How can a small helical protein cover exposed hydrophobic side chains while also satisfying the charges and bare backbone around them? That was the problem posed by this site on a polymerase beta nucleotidyltransferase domain-containing protein from Bacillaceae. All structures and outcomes here came from computation, with nothing measured at the bench.

The target sequence was: MIEQRLEKQLITIGLRVDKVEKIILFGSRAVGDHKKRSDIDLAFVAPDMARREWIDLTFTIEDELDTLLLLDIVKLEDEDVSLQFKKEIIKNGKVLYSKLED

The starting minibinder, 78 residues long, was: SPEEDLREINEKLEKLLGQFQKYMRQAGAEADAALARTAARVFRTRLEKIALNYILDLPAIEPEAEALVEKQFQAFLQ

Here is the predicted structure of the unmutated complex.
């Protein structure tokens, strides 16, 4: 899991960027088998976001998220994200922010 | 163990470099000088934070941590 303070920062980013539909924590921190310095793995659902907008958003997250941990940031719709990986993120991930249901 | 911590530091820094190189490759034709300046600035900030995370836990192993951070930073600048 991640600190509540970081979760609030991510929710704030989601609220600010209207094309972000969901932010999902995945990987060891979502399932609870992480170590102290385990990465923070984040998947974004943003089907209407253009490529430049996405790259700008990734730098914004890297710049603004107040953590010393390494971030692993993926866009779920990215062509490089396999269907199996998408299924794992959806099945085992924790939704931190949802534009329409929070 | 210090040996495992040093290996982990190196792996994290190499992963960070790879991620930022990937961001710039994904920008492709839309990359411009402003984006490159932003990437370099943010990379330096993240590099320092990751290194600090290990330095704060390590009593007085500053020369090795500083050398590793400098080496990875210089590799990013090319």
């Amino acid at each position: 899991m991640i600190e509540q303070r970081l979760e609030k920062q991510l929710i704030t980013i989601g609220l600010r960027v209207d094309k972000v539909e969901k932010i999902i924590l995945f990987g060891s921190r979502a399932v609870g088998d992480h170590k102290k310095r385990s990465d923070i793995d984040l998947a974004f659902v943003a089907p209407d976001m253009a490529r430049r907008e996405w790259i700008d958003l990734t730098f914004t997250i890297e710049d603004e998220l107040d953590t010393l941990l390494l971030l692993d940031i993926v866009k779920l719709e990215d062509e490089d994200v396999s269907l199996q990986f998408k299924k794992e993120i959806i099945k085992n991930g924790k939704v931190l922010y949802s534009k329409l249901e929070d | 163990s210090p040996e495992e911590d040093l290996r982990e530091i190196n792996e994290k820094l190499e992963k960070l470099l790879g991620q930022f190189q990937k961001y710039m490759r994904q920008a492709g034709a839309e990359a411009d000088a402003a984006l490159a300046r932003t990437a370099a600035r943010v990379f330096r900030t993240r590099l320092e934070k990751i290194a600090l995370n290990y330095i704060l836990d390590l009593p007085a192993i500053e020369p090795e941590a500083e050398a590793l951070v400098e080496k990875q930073f210089q590799a990013f600048l090319q």

The binder laid two helices and their connecting loop across the site. The target offered Phe59 on a helix, next to the acidic Glu62 and Asp63, and loops carrying Leu68, Leu70 and the charged Lys36, Arg37 and Asp39. Each trial made one substitution in the binder and was compared with the best design so far.

In the first trial, arginine 46 to serine made predicted binding no different. From the second helix, arginine had paired with target Glu62 and reached the backbone of Thr67 and Leu69, whereas serine only hydrogen-bonded to Glu62. New salt bridges from binder Lys15 and Lys22 may have compensated. The starting design was kept.

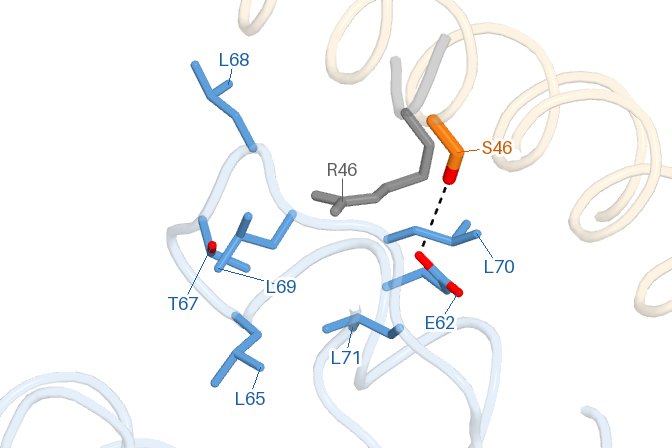
Arginine 46 to serine, with the old side chain gray, the new one orange, and target residues including Glu62, Thr67 and Leu69 blue. These views use one predicted model apiece and draw its polar contacts as dashes; some don't hold up in repeat predictions, and the text doesn't count them.

Honestly, the glutamine 19 to phenylalanine mutant looked like a large step backward in the predictions. This first-helix glutamine had hydrogen-bonded to the backbone of target Leu71, in a strand. The ring could not do that and settled against target Phe59, which binder Phe20 stopped touching. Hydrophobic contact was apparently a poor exchange for the backbone bond.

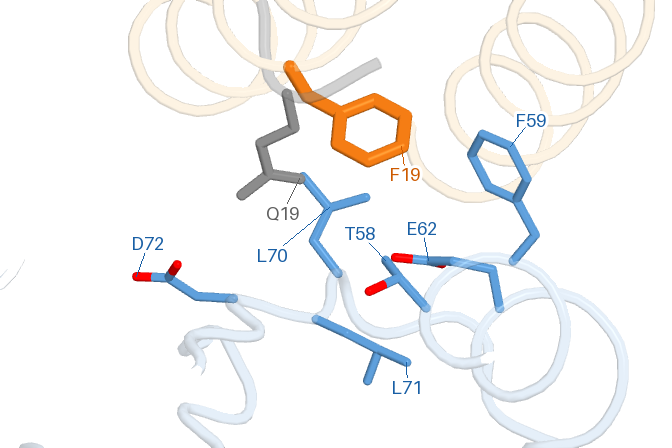
Glutamine 19 to phenylalanine, with target Phe59 and Leu71.

As a variant of the best design so far, glutamate 30 to tyrosine was a weaker predicted binder. This loop position still rested against target Arg52 but lost its hydrogen bonds to that residue, and binder Phe20 lost contact with target Phe59 and Glu62.

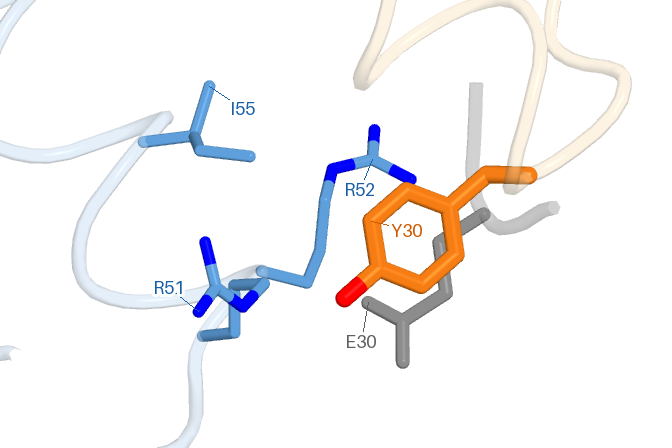
Glutamate 30 to tyrosine, near target Arg51, Arg52 and Ile55.

For glutamate 30 to phenylalanine, the model expected binding to hold. The same hydrogen bonds disappeared, so their loss alone could not explain the tyrosine result. This ring lay across target Arg51, Arg52 and Ile55, and the broader contact may have repaid the cost. Glutamate stayed.

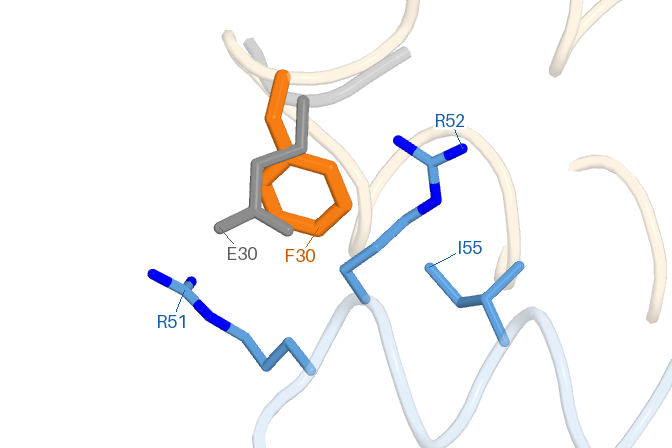
Glutamate 30 to phenylalanine, near target Arg51, Arg52 and Ile55.

Predicted binding after threonine 38 to valine deteriorated sharply. Threonine, on the second helix, had sat against target Phe59. Valine is almost the same shape, with a methyl in place of the hydroxyl, but the variant could not be placed reliably on the target, so no contacts were available to explain the drop.

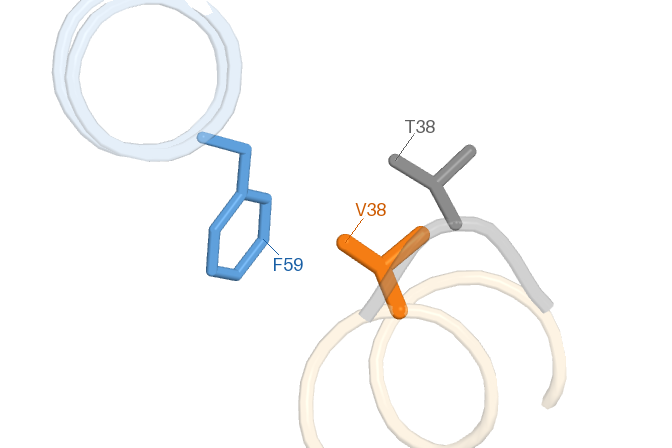
Threonine 38 to valine, beside target Phe59.

Phenylalanine 20 to isoleucine made predicted binding much stronger. On the first helix, the ring had touched target Phe59 and Glu62, while isoleucine touched Phe59 alone. Binder Lys15 and Lys22 gained salt bridges to target Asp72 and Asp80, and binder Tyr23 moved its hydrogen bond from target Glu62 to the Ile73 backbone, although some hydrogen bonding to target Arg51 and Arg52 was lost. The smaller side chain may have let the helix seat better. This became the best design so far.

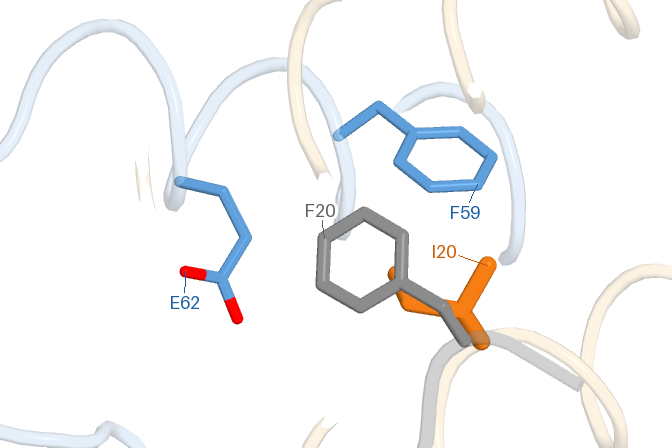
Phenylalanine 20 to isoleucine, with target Phe59 and Glu62.

The aspartate 57 to glutamate mutant looked like a step backward in the model. Aspartate, on the second helix, had bridged target Lys36 and Arg37, but glutamate held only Arg37. With the charge unchanged, the extra methylene probably put the carboxylate out of position.

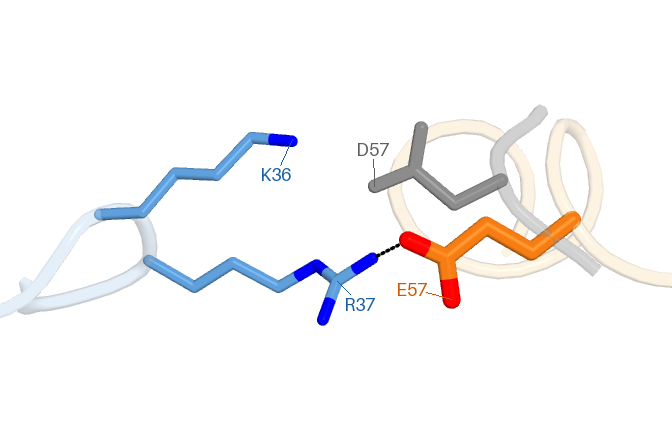
Aspartate 57 to glutamate, with target Lys36 and Arg37.

As a variant of the Ile20 design, tyrosine 23 to arginine was a stronger predicted binder. Arginine kept this first-helix position against target Thr58 and Phe59, and traded the hydrogen bond with the Ile73 backbone for packing and a salt bridge with Glu62. A long aliphatic stem with a positive tip plausibly suited a hydrophobic patch edged by acid. The design with Ile20 and Arg23 was carried forward.

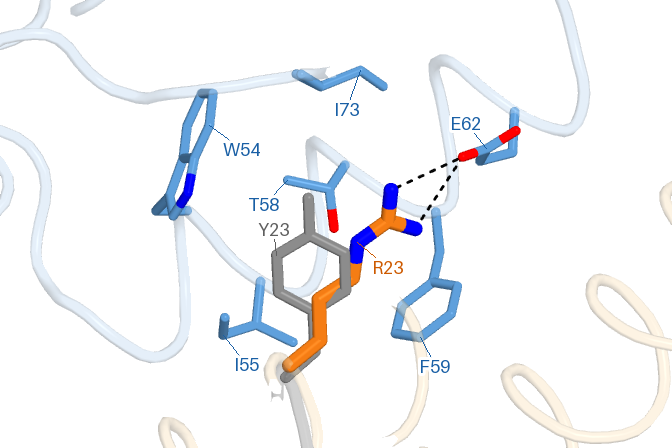
Tyrosine 23 to arginine, among target Thr58, Phe59, Glu62 and Ile73.

For lysine 12 to serine, the model expected binding to fall steeply. From the first helix, lysine had lain along target Leu70, paired with Asp39 and hydrogen-bonded to the Arg37 backbone. Serine, short and uncharged, merely grazed Leu70, and binder Lys15 also lost its bridge to target Asp72. Both reach and charge seemed to matter.

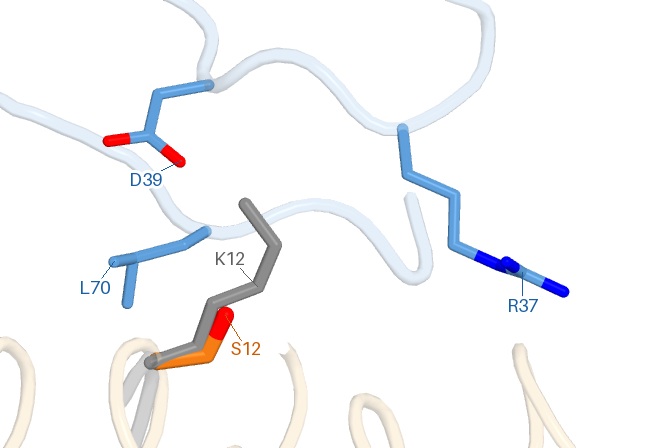
Lysine 12 to serine, with target Arg37, Asp39 and Leu70.

Modelled binding after valine 42 to phenylalanine deteriorated. Either side chain reached target Phe59 and Glu62 from the second helix, while binder Arg46 exchanged its packing against Glu62 for a hydrogen bond to that residue's backbone. The ring may have crowded its neighbor, though the contacts did not settle the cause.

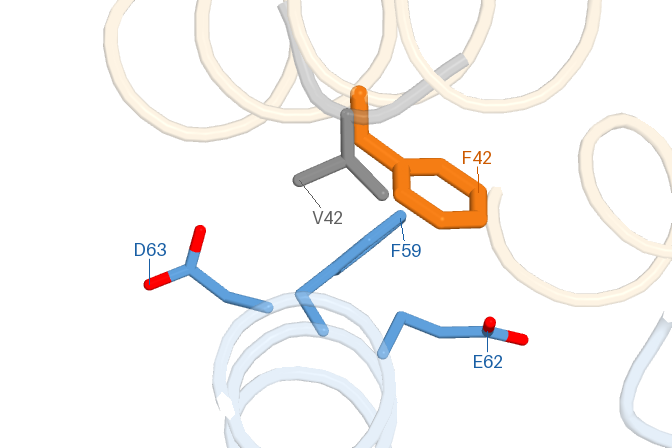
Valine 42 to phenylalanine, with target Phe59, Glu62 and Asp63.

Isoleucine 20 to valine made no real difference to predicted binding. Valine still met target Phe59, suggesting that a branched side chain one carbon smaller was enough. Isoleucine was retained.

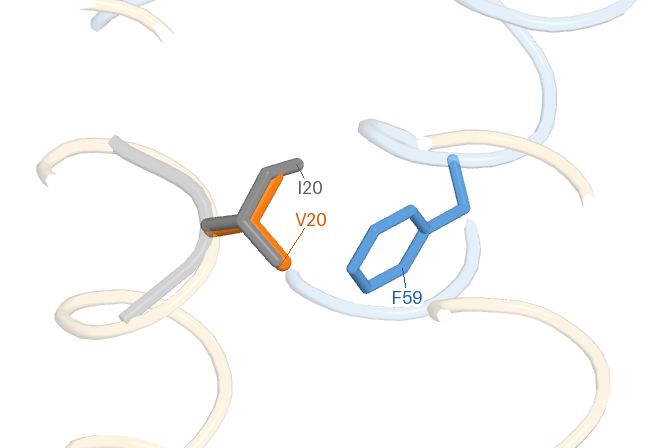
Isoleucine 20 to valine, beside target Phe59.

Honestly, the isoleucine 20 to tyrosine mutant looked like a wash in the predictions. Tyrosine kept the contact with target Phe59 and added packing and a hydrogen bond to Glu62, while binder Thr38 and Val42 came away from Phe59. Small size was therefore not the whole story here: the hydroxyl may have made a ring acceptable beside the acid, where phenylalanine had fared poorly. Isoleucine again stayed.

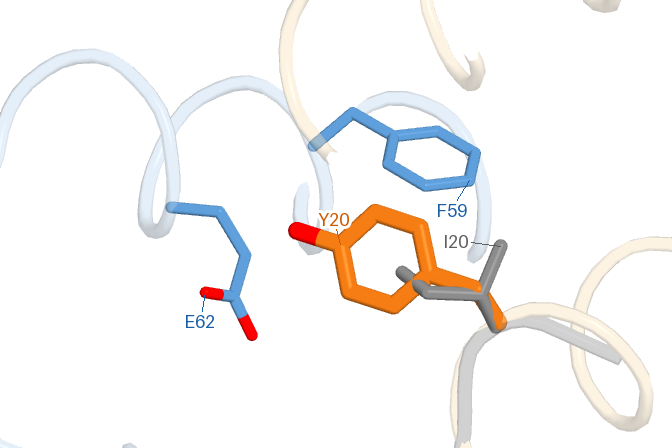
Isoleucine 20 to tyrosine, with target Phe59 and Glu62.

As a variant of the best design so far, valine 42 to isoleucine was predicted to bind equally well. It kept target Phe59 and Glu62 and also reached Asp63. The position seemed to accept an extra carbon more readily than a ring, but valine remained.

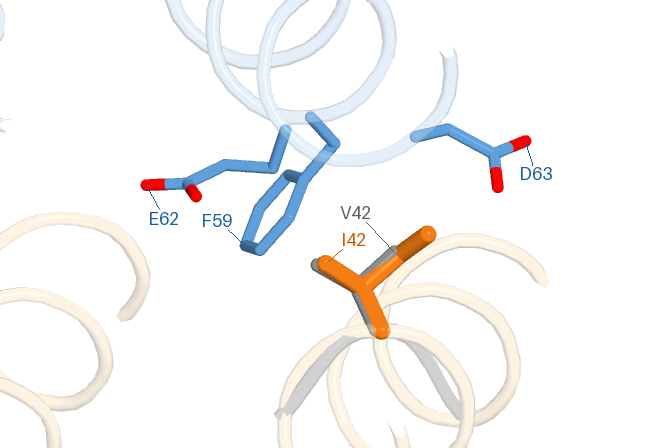
Valine 42 to isoleucine, with target Phe59, Glu62 and Asp63.

For arginine 41 to leucine, the model expected binding to hold. The second helix lost its salt bridge to target Asp63, and leucine found no lasting partner. Ion pairs often barely repay the cost of shedding water, which may have applied here. The substitution was not kept.

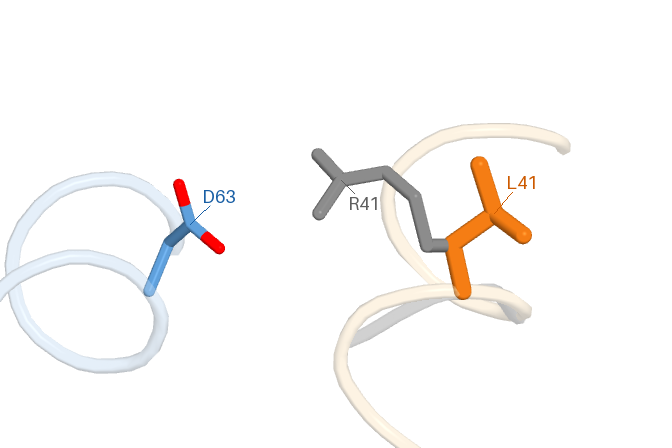
Arginine 41 to leucine, near target Asp63.

Computed binding after glutamine 26 to serine remained comparable. Glutamine, late in the first helix, had hydrogen-bonded to target Asp78. Serine only brushed target Arg51 and Ile55, while binder Arg23 gained a hydrogen bond to target Thr58. The Asp78 bond appeared dispensable, though glutamine stayed.

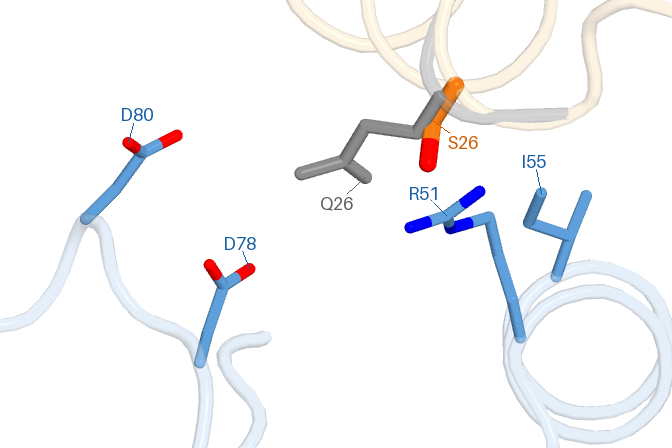
Glutamine 26 to serine, with target Arg51, Ile55 and Asp78.

Glutamine 26 to alanine made predicted binding weaker. The contacts changed just as they had with serine, so they could not account for the difference. A polar side chain may simply have been more at home in these charged surroundings.

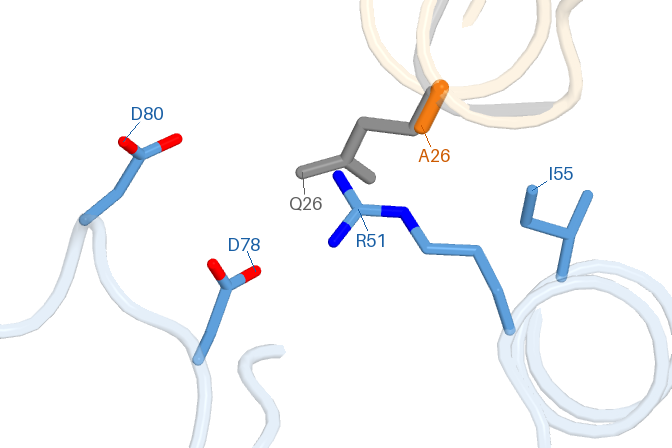
Glutamine 26 to alanine, with target Arg51, Ile55 and Asp78.

The aspartate 5 to tyrosine mutant looked like a setback in the model. Early in the first helix, aspartate had by now only a glancing contact with target Arg37. Tyrosine hydrogen-bonded to that arginine, but the backbone of binder Asn53 lost its own bond to it. Removing negative charge near a basic loop may also have hurt.

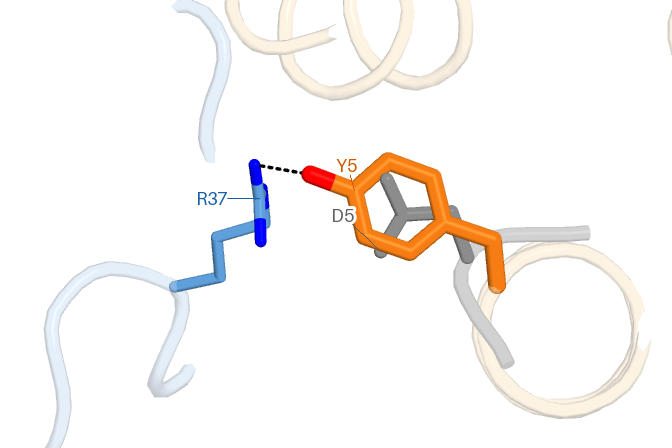
Aspartate 5 to tyrosine, beside target Arg37.

As a variant of the best design so far, glutamate 30 to aspartate was an equally effective predicted binder. The shorter acid still lay against target Arg52 and hydrogen-bonded to it through the binder's backbone, so length seemed to matter little. Glutamate was kept.

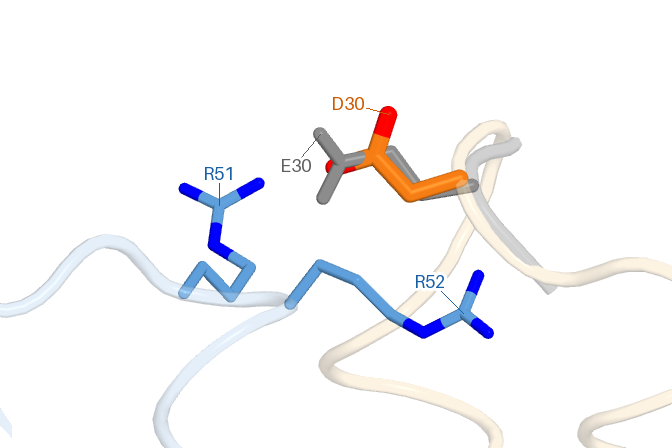
Glutamate 30 to aspartate, with target Arg51 and Arg52.

The best design overall combined phenylalanine 20 to isoleucine with tyrosine 23 to arginine, and was predicted to bind far better than the start.

Its sequence was: SPEEDLREINEKLEKLLGQIQKRMRQAGAEADAALARTAARVFRTRLEKIALNYILDLPAIEPEAEALVEKQFQAFLQ

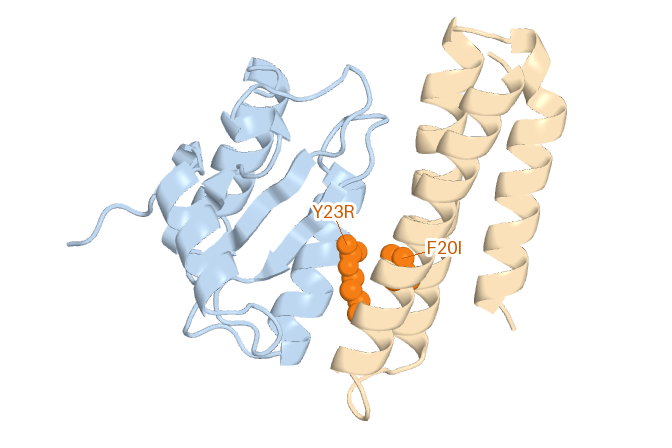
The whole final complex, with the target pale blue, the binder pale orange, and the changed side chains, Ile20 and Arg23, as orange spheres.

So what did this target want from a binder? Around its Phe59 and Glu62, the predictions favored isoleucine, valine or tyrosine at binder position 20, arginine at 23, threonine at 38, and valine or isoleucine at 42. Along its loops and strand, they favored polar side chains of suitable reach: binder Lys12 for target Arg37, Asp39 and Leu70, binder Gln19 for the target's Leu71 backbone, and binder Asp57 for target Lys36 and Arg37.

Binder positions 41 and 46 each tolerated losing a salt bridge, 26 accepted glutamine or serine, and 30 took either acid or phenylalanine. The predictions weighed most heavily against serine at 12, phenylalanine at 19 or 20, and valine at 38. They also disfavored tyrosine at 5 or 30, alanine at 26, phenylalanine at 42 and a longer acid at 57.